Mutating a small three-helix binder against a thymidine kinase

The target is a thymidine kinase from a viral metagenome, and the sequence below may be only one domain of it. Enzymes of this kind add a phosphate to thymidine. The binder covers a patch built mostly from loops, with one strand and one helix contributing. Its middle is rich in aromatic and greasy side chains, while charged residues of both signs sit around them. A good partner has to satisfy both.

The structures and outcomes here are all computed by a prediction model, and no experiment has confirmed any of them.

Target sequence: MQSHNIYSGITLIYGPMFSGKTTKLIEIYREIQGTHKKCIAINYELDTRYGKNKIISHDGLAIDCYSIKNLDDFIKNNATKELIANADYIFINEAQFFDSLYTSVLYLNETLGKNVVLCGLDLDYKRDKFGTMMELLSKATNVYKMTGKCAKCSGASCYSHRSVNSHFQILIGTAEYIPLCETCYIKENNI

Starting binder: MTREQREFAKDMIELLVGALEAYKEDGIPEARARELSIELAIKYGFDREEAEEVYEKAKAKFDAQ

The starting binder has 65 residues. Its first helix runs past the target's Met17, Phe18, Tyr125 and Arg127. Its second lies by the target's Tyr44, Leu46, Asp47 and Phe97, and the loop after it reaches Tyr125 and Lys126. Each candidate below changes the working design, which is replaced only when a candidate is predicted to bind better.

1. The first candidate carries two mutations, D11N and K43R. In the first helix, Asp11 packs against the target's Met17 and Phe18 and forms a salt bridge with Lys149. In the second, Lys43 hydrogen-bonds to the target's Tyr44 and lies against Phe97. For D11N with K43R, binding to the target is predicted to be much lower, so the working design stays. The model finds no placement it trusts, so there are no new contacts to read. D11N removes a negative charge that faced a lysine, which may contribute, but the pair can't be separated.

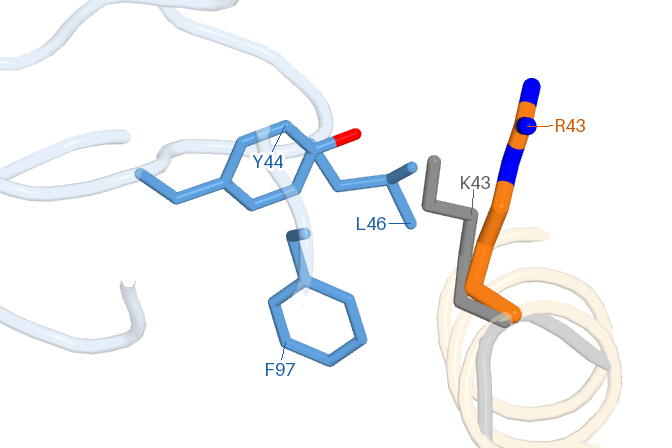
K43R near the target's Tyr44, Leu46 and Phe97, with the old side chain in gray, the new one in orange and the target's residues in blue. Only one of the repeated predictions is pictured each time, with dashes for its possible hydrogen bonds; a bond that most other predictions lack is treated as absent in the text.

2. Next come E4D and K43Y. Glu4, near the start of the first helix, packs on the target's Arg127; Lys43 is as before. With E4D and K43Y on this binder, the model expects much looser binding, and the working design is kept. Again the predicted placement is too uncertain to give contacts. Aspartate keeps the charge of Glu4 on a shorter side chain, while tyrosine gives up the charge of Lys43 and adds bulk. Which change matters more is unknown.

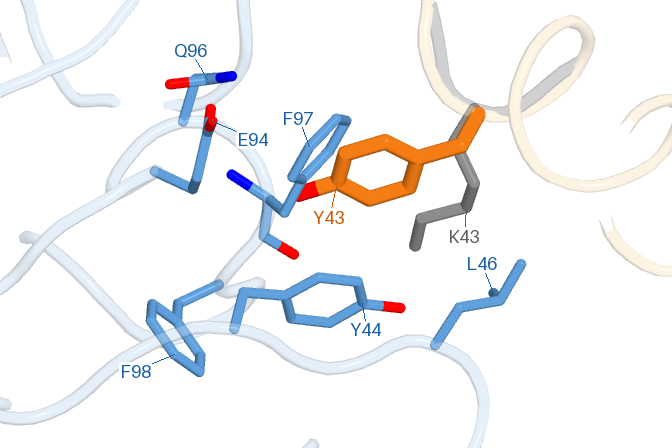
K43Y near the target's Tyr44, Leu46, Glu94, Gln96, Phe97 and Phe98.

3. D11I is tested alone, replacing the aspartate that touches Met17 and Phe18 and pairs with Lys149. The D11I mutant should bind the target far less avidly than the working design, which is unchanged. No reliable pose emerges. Isoleucine could still offer a greasy surface to Met17 and Phe18, but it can't form a salt bridge with a lysine, and that is the likeliest loss.

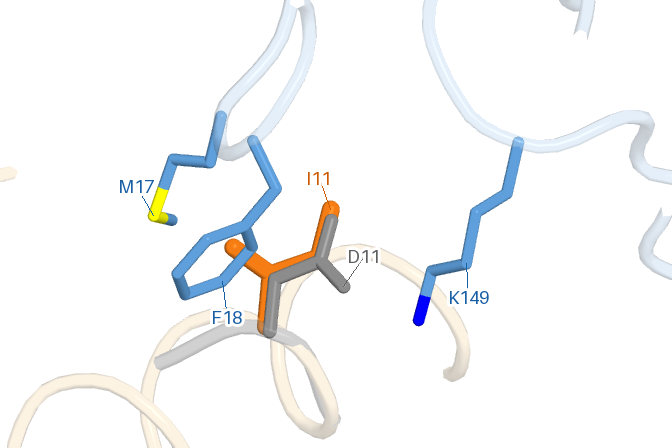
D11I near the target's Met17, Phe18 and Lys149.

4. This candidate joins M12V to K43L. Met12 only grazes the target's Met17, and Lys43 makes its hydrogen bond to Tyr44 and packs on Tyr44 and Phe97. For M12V with K43L, binding to the target is predicted to be higher, and both mutations enter the working design. Val12 now packs on Met17, and Leu43 keeps the packing on Tyr44 and Phe97 without the hydrogen bond. Elsewhere, the side chain of Gln5 gains a hydrogen bond to the backbone of Tyr125 and touches Arg127, while Glu50 loses its packing on Tyr125. An uncharged, greasy side chain plausibly suits the two aromatic rings better than lysine, though the gain belongs to the pair.

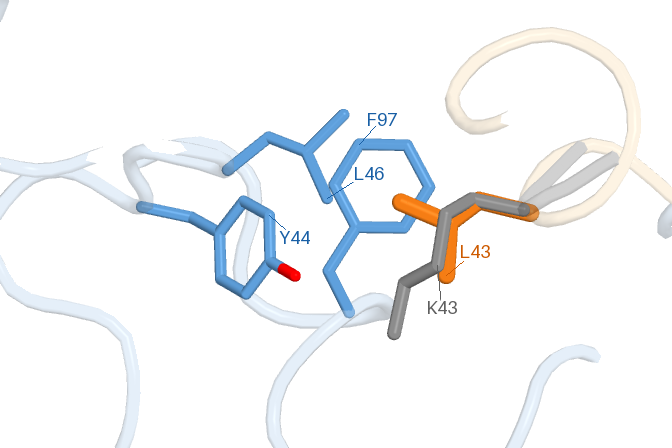
K43L near the target's Tyr44, Leu46 and Phe97.

5. A9F and G45H come together. Ala9 makes only slight contact with the target's Tyr125. Gly45, in the loop after the second helix, makes a hydrogen bond from its backbone to Lys126. With A9F and G45H in place, the binder is predicted to hold the target much more loosely, and neither is kept. The model gives no dependable pose. Both mutations put a much larger side chain where there was little or none, so crowding is a fair guess, at either site or both.

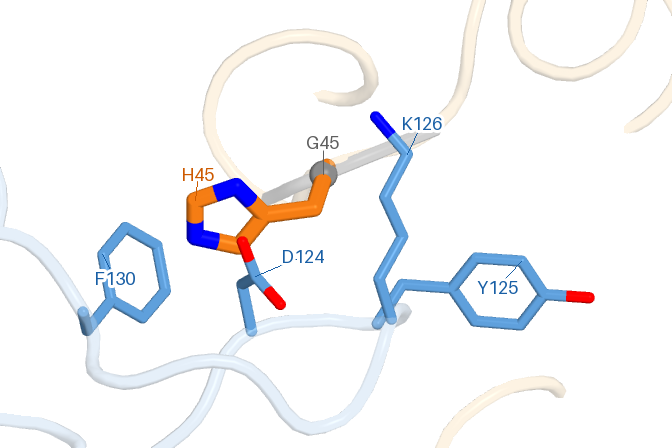
G45H near the target's Asp124, Tyr125, Lys126 and Phe130.

6. E4K is a single mutation that reverses the charge of the glutamate resting on the target's Arg127. The E4K mutant should bind the target far less avidly than the working design, which stays in place. No trustworthy pose comes back. The probable reason is simple: lysine and arginine are both positive and repel each other.

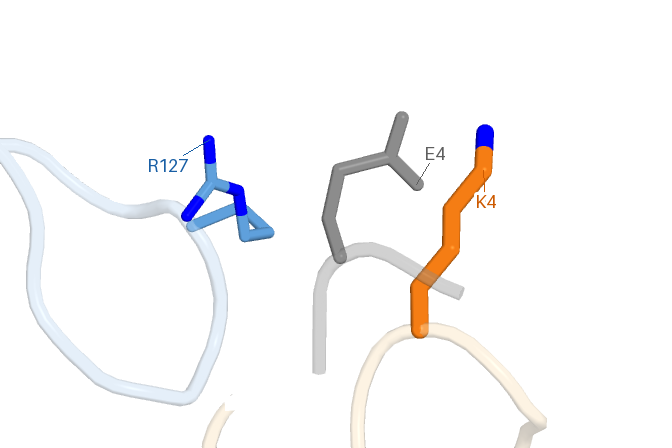
E4K near the target's Arg127.

7. E4Q, also alone, keeps nearly the size of Glu4 but removes its charge. For E4Q, binding to the target is predicted to be much lower, and Glu4 remains. Here the contacts can be read. Gln4 hydrogen-bonds to Arg127 through its own backbone, and Leu36 gains packing on Asp47, but neighboring Gln5 loses both its hydrogen bond to the backbone of Tyr125 and its contact with Arg127. A neutral side chain probably suits a positive arginine less well than a negative one.

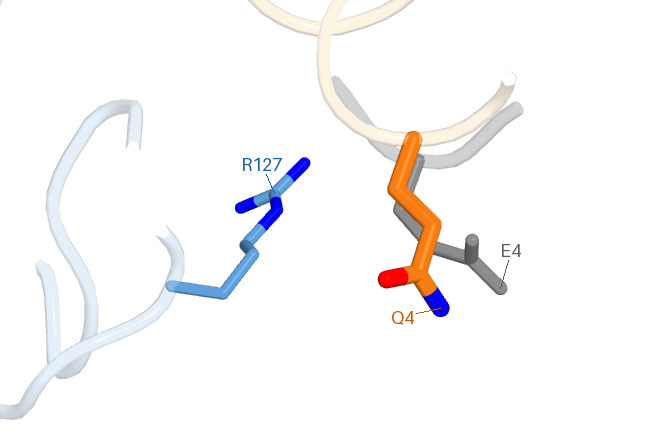
E4Q near the target's Arg127.

8. L40W changes a leucine in the second helix that packs on the target's Phe97. With L40W on this binder, tighter binding is predicted, and the mutation is carried forward. Trp40 packs on Tyr44, Glu45, Leu46 and Phe97. Leu15 also gains Phe18 and Leu36 gains Tyr50, while Glu14 loses Phe18. Since L40W is the only change, the predicted gain is its own, and the likely source is the broad aromatic surface of tryptophan against a greasy patch.

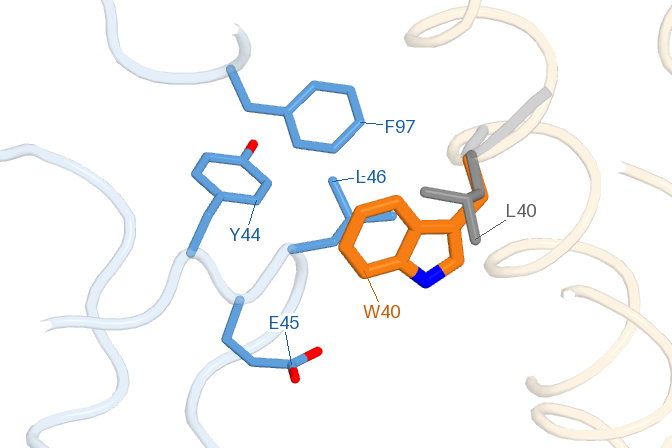
L40W near the target's Tyr44, Glu45, Leu46 and Phe97.

9. Q5M replaces the glutamine whose side chain hydrogen-bonds to the backbone of the target's Tyr125 and packs on that residue. The Q5M mutant should bind the target far less avidly than the working design, so Gln5 stays. The binder shifts on the surface and Met5 only skims Tyr125. Met1 loses Tyr125, Glu4 loses Arg127 and Phe8 loses Asp124. Methionine's side chain can't replace the lost hydrogen bond, which probably helped hold this end in place.

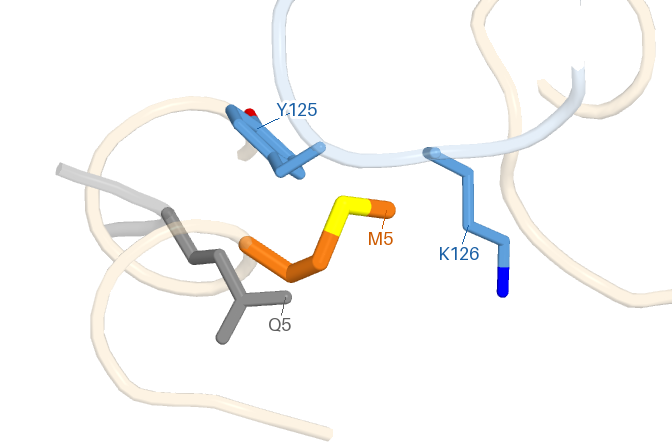
Q5M near the target's Tyr125 and Lys126.

10. Three mutations arrive at once: E4D, F8L and D26Y. Glu4 packs on Arg127, Phe8 on Met17, Leu121, Asp124 and Tyr125, and Asp26 forms a salt bridge with Lys52. For this trio, binding to the target is predicted to be much lower, and none is adopted. The pose is too uncertain to interpret. Leucine is smaller than phenylalanine and has no ring, and tyrosine can't replace aspartate's charge; either could contribute.

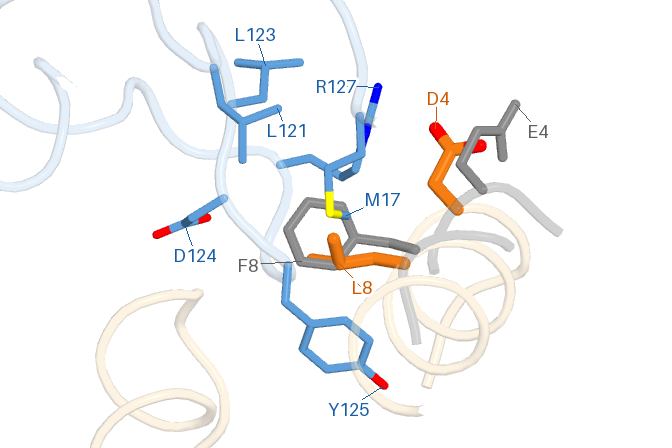
F8L and E4D near the target's Met17, Leu121, Leu123, Asp124, Tyr125 and Arg127.

11. D11T, L15H and D26Y follow. Asp11 and Leu15 both pack on the target's Met17 and Phe18, and Asp26 pairs with Lys52. With these three on the binder, much looser binding is expected, and the working design holds. Thr11 still touches Met17 and Phe18, and Tyr26 packs on Tyr50 and Lys52, but His15 has only a faint contact with Met17. Two negative charges and one greasy side chain are gone, a plausible joint cause that can't be divided further.

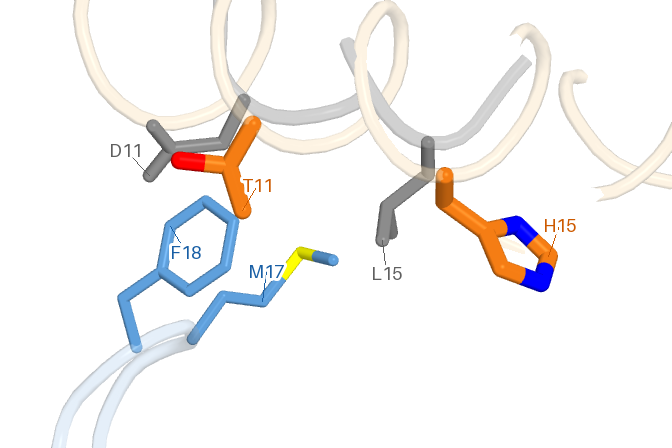
D11T and L15H near the target's Met17 and Phe18.

12. L43F is paired with E50F. Leu43 packs on the target's Tyr44 and Phe97; Glu50, in the third helix, only brushes Tyr125. The L43F, E50F mutant should bind the target far less avidly than the working design, and both are dropped. No firm pose is predicted. Phenylalanine is greasy like leucine but larger, so lack of room at position 43 is possible, though E50F may be to blame instead.

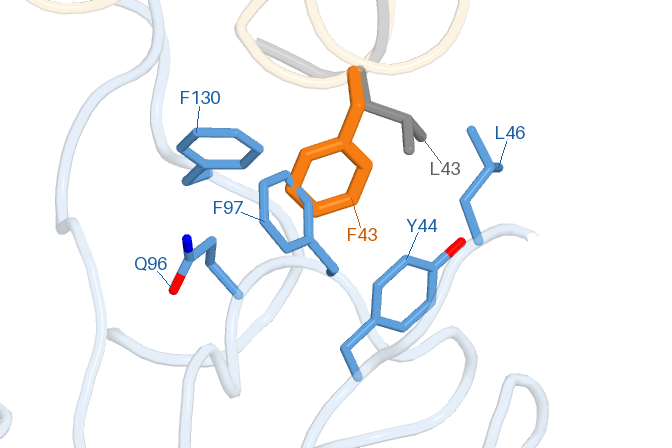
L43F near the target's Tyr44, Leu46, Gln96, Phe97 and Phe130.

13. E7Q, Y23W and R32E are combined. Glu7 and Tyr23 have no steady contact with the target. Arg32 forms a salt bridge with Asp47 but sits near Arg49, a like charge. For this set, binding to the target is predicted to be higher, and all three join the working design. Glu32 reverses the arrangement: it pairs with Arg49, lies near the like-charged Asp47, and both hydrogen-bonds to and packs on Tyr50. Leu43 gains Leu46 as Leu36 loses it. The new contacts at position 32 are a reasonable source of the gain, but the trio was never split.

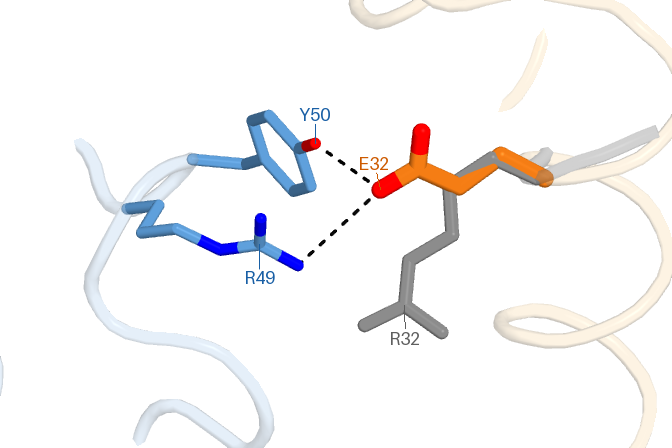
R32E near the target's Arg49 and Tyr50.

14. E4Q returns, now with Q7W. Glu4 packs on Arg127, and Gln7 has no steady contact. With E4Q and Q7W, the binder is predicted to hold the target more loosely, and the working design stands. Yet contacts multiply: Trp7 packs on Tyr159, Tyr185, Ile186 and Ile191, Arg3 pairs with Glu182, and Glu14 pairs with Arg162 and packs on Tyr177. Gln4 stays on Arg127, though Gln5 lets go of it. These contacts don't explain the drop.

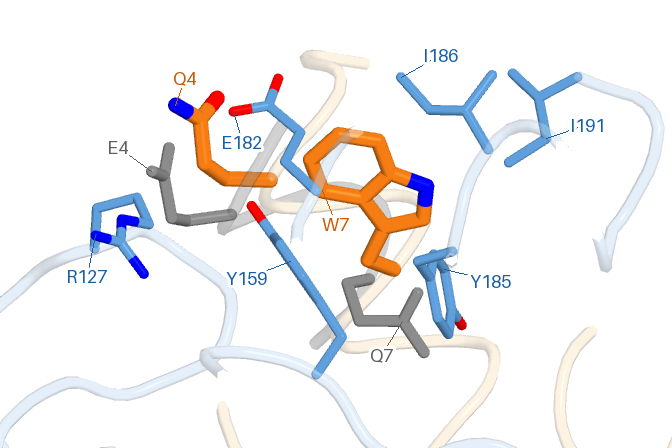
Q7W and E4Q near the target's Arg127, Tyr159, Glu182, Tyr185, Ile186 and Ile191.

15. A9E, K10A and L15Y are tried together. Ala9 barely meets Tyr125, Lys10 has no steady contact, and Leu15 packs on Phe18. The triple mutant should bind the target about as the working design does, and it is not carried forward. Tyr15 packs on Met17 instead of Phe18, the binder's Tyr44 gains Met17, and Phe8 loses it. The small gains and losses may simply cancel.

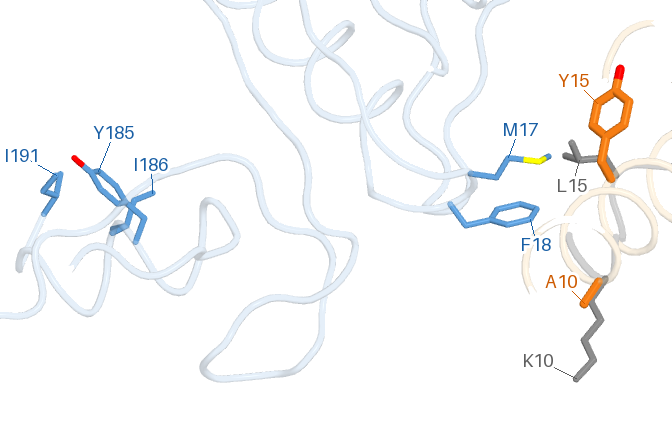
L15Y and K10A near the target's Met17, Phe18, Tyr185, Ile186 and Ile191.

16. E4D, Q7N and K10R come next. Glu4 packs on Arg127, while Gln7 and Lys10 have no steady contact. For this trio, binding to the target is predicted to be steady, and the working design is retained. Asp4 packs on Arg127 and forms a salt bridge with it, and the side chain of Arg10 hydrogen-bonds to the backbone of Cys158. Aspartate keeps the negative charge, which may be why the change is tolerated here.

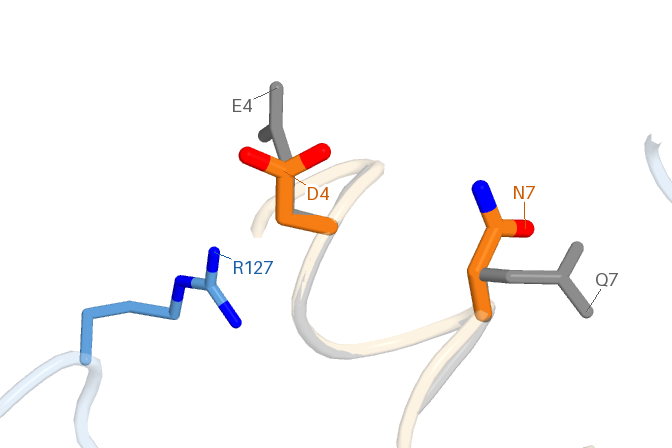
E4D and Q7N near the target's Arg127.

17. L43P is paired with E50R. Leu43 packs on the target's Tyr44, Leu46 and Phe97, and Glu50 lightly touches Tyr125. With L43P and E50R on this binder, much looser binding is predicted, and neither is kept. No confident arrangement results. Proline tends to disrupt helices and is smaller than leucine, a likely problem at position 43, but the charge reversal at position 50 can't be excluded.

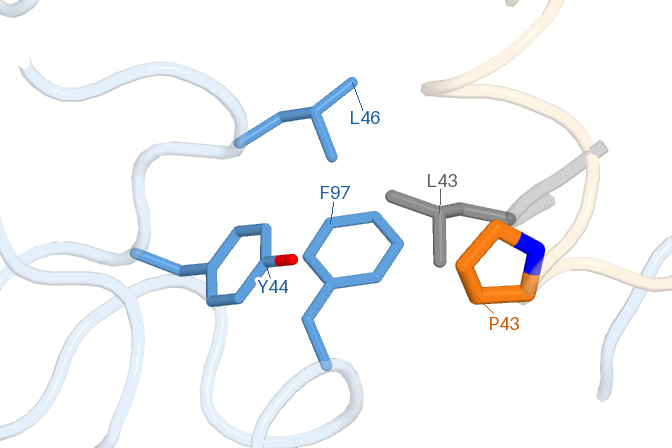
L43P near the target's Tyr44, Leu46 and Phe97.

The overall best is therefore the working design from candidate 13, which carries M12V, K43L, L40W, E7Q, Y23W and R32E. It is predicted to bind far better than the starting binder.

Final binder: MTREQRQFAKDVIELLVGALEAWKEDGIPEAEARELSIEWAILYGFDREEAEEVYEKAKAKFDAQ

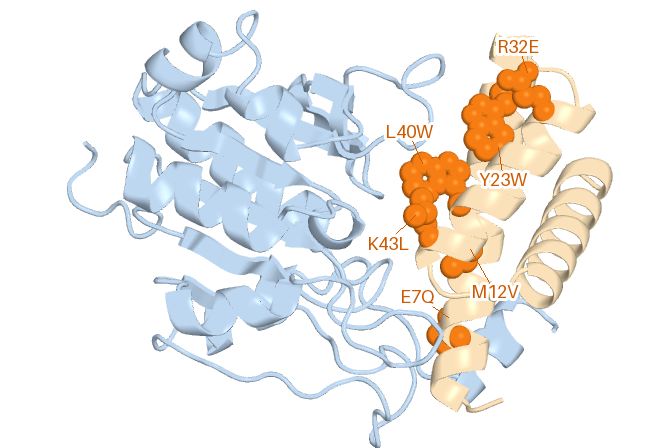
The whole final complex, with the target in pale blue, the binder in pale orange and the side chains that differ from the start as orange spheres.

What does this target want from a binder? The predictions favor a greasy, aromatic center on the second helix. Tryptophan at position 40, the clearest single gain, covers the target's Tyr44, Leu46 and Phe97. Leucine at 43 sits beside it and came in with an improving pair; arginine, tyrosine, phenylalanine and proline there all appeared in losing combinations.

On the first helix, position 4 favors a negative charge facing Arg127. Lysine and glutamine each lose on their own, while aspartate holds steady in one combination and appears in two losing ones. Position 5 needs glutamine's hydrogen bond to the backbone of Tyr125. Position 11 favors aspartate: isoleucine loses alone, though the salt bridge to Lys149 is absent from the final interface, so the reason is less certain. Phenylalanine at 8 and aspartate at 26, which pairs with Lys52, look worth keeping, but their replacements were only tested in groups. Position 15 accepts leucine, and tyrosine in one steady combination.

Glutamate at 32, facing Arg49 and Tyr50, belongs to an improving trio, and glycine at 45 is a cautious choice for the loop beside Lys126. The things to avoid are a positive charge against Arg127, the loss of Gln5's hydrogen bond, and the assumption that more contacts mean tighter binding: the tryptophan at position 7 came with many, in a candidate predicted to be weaker.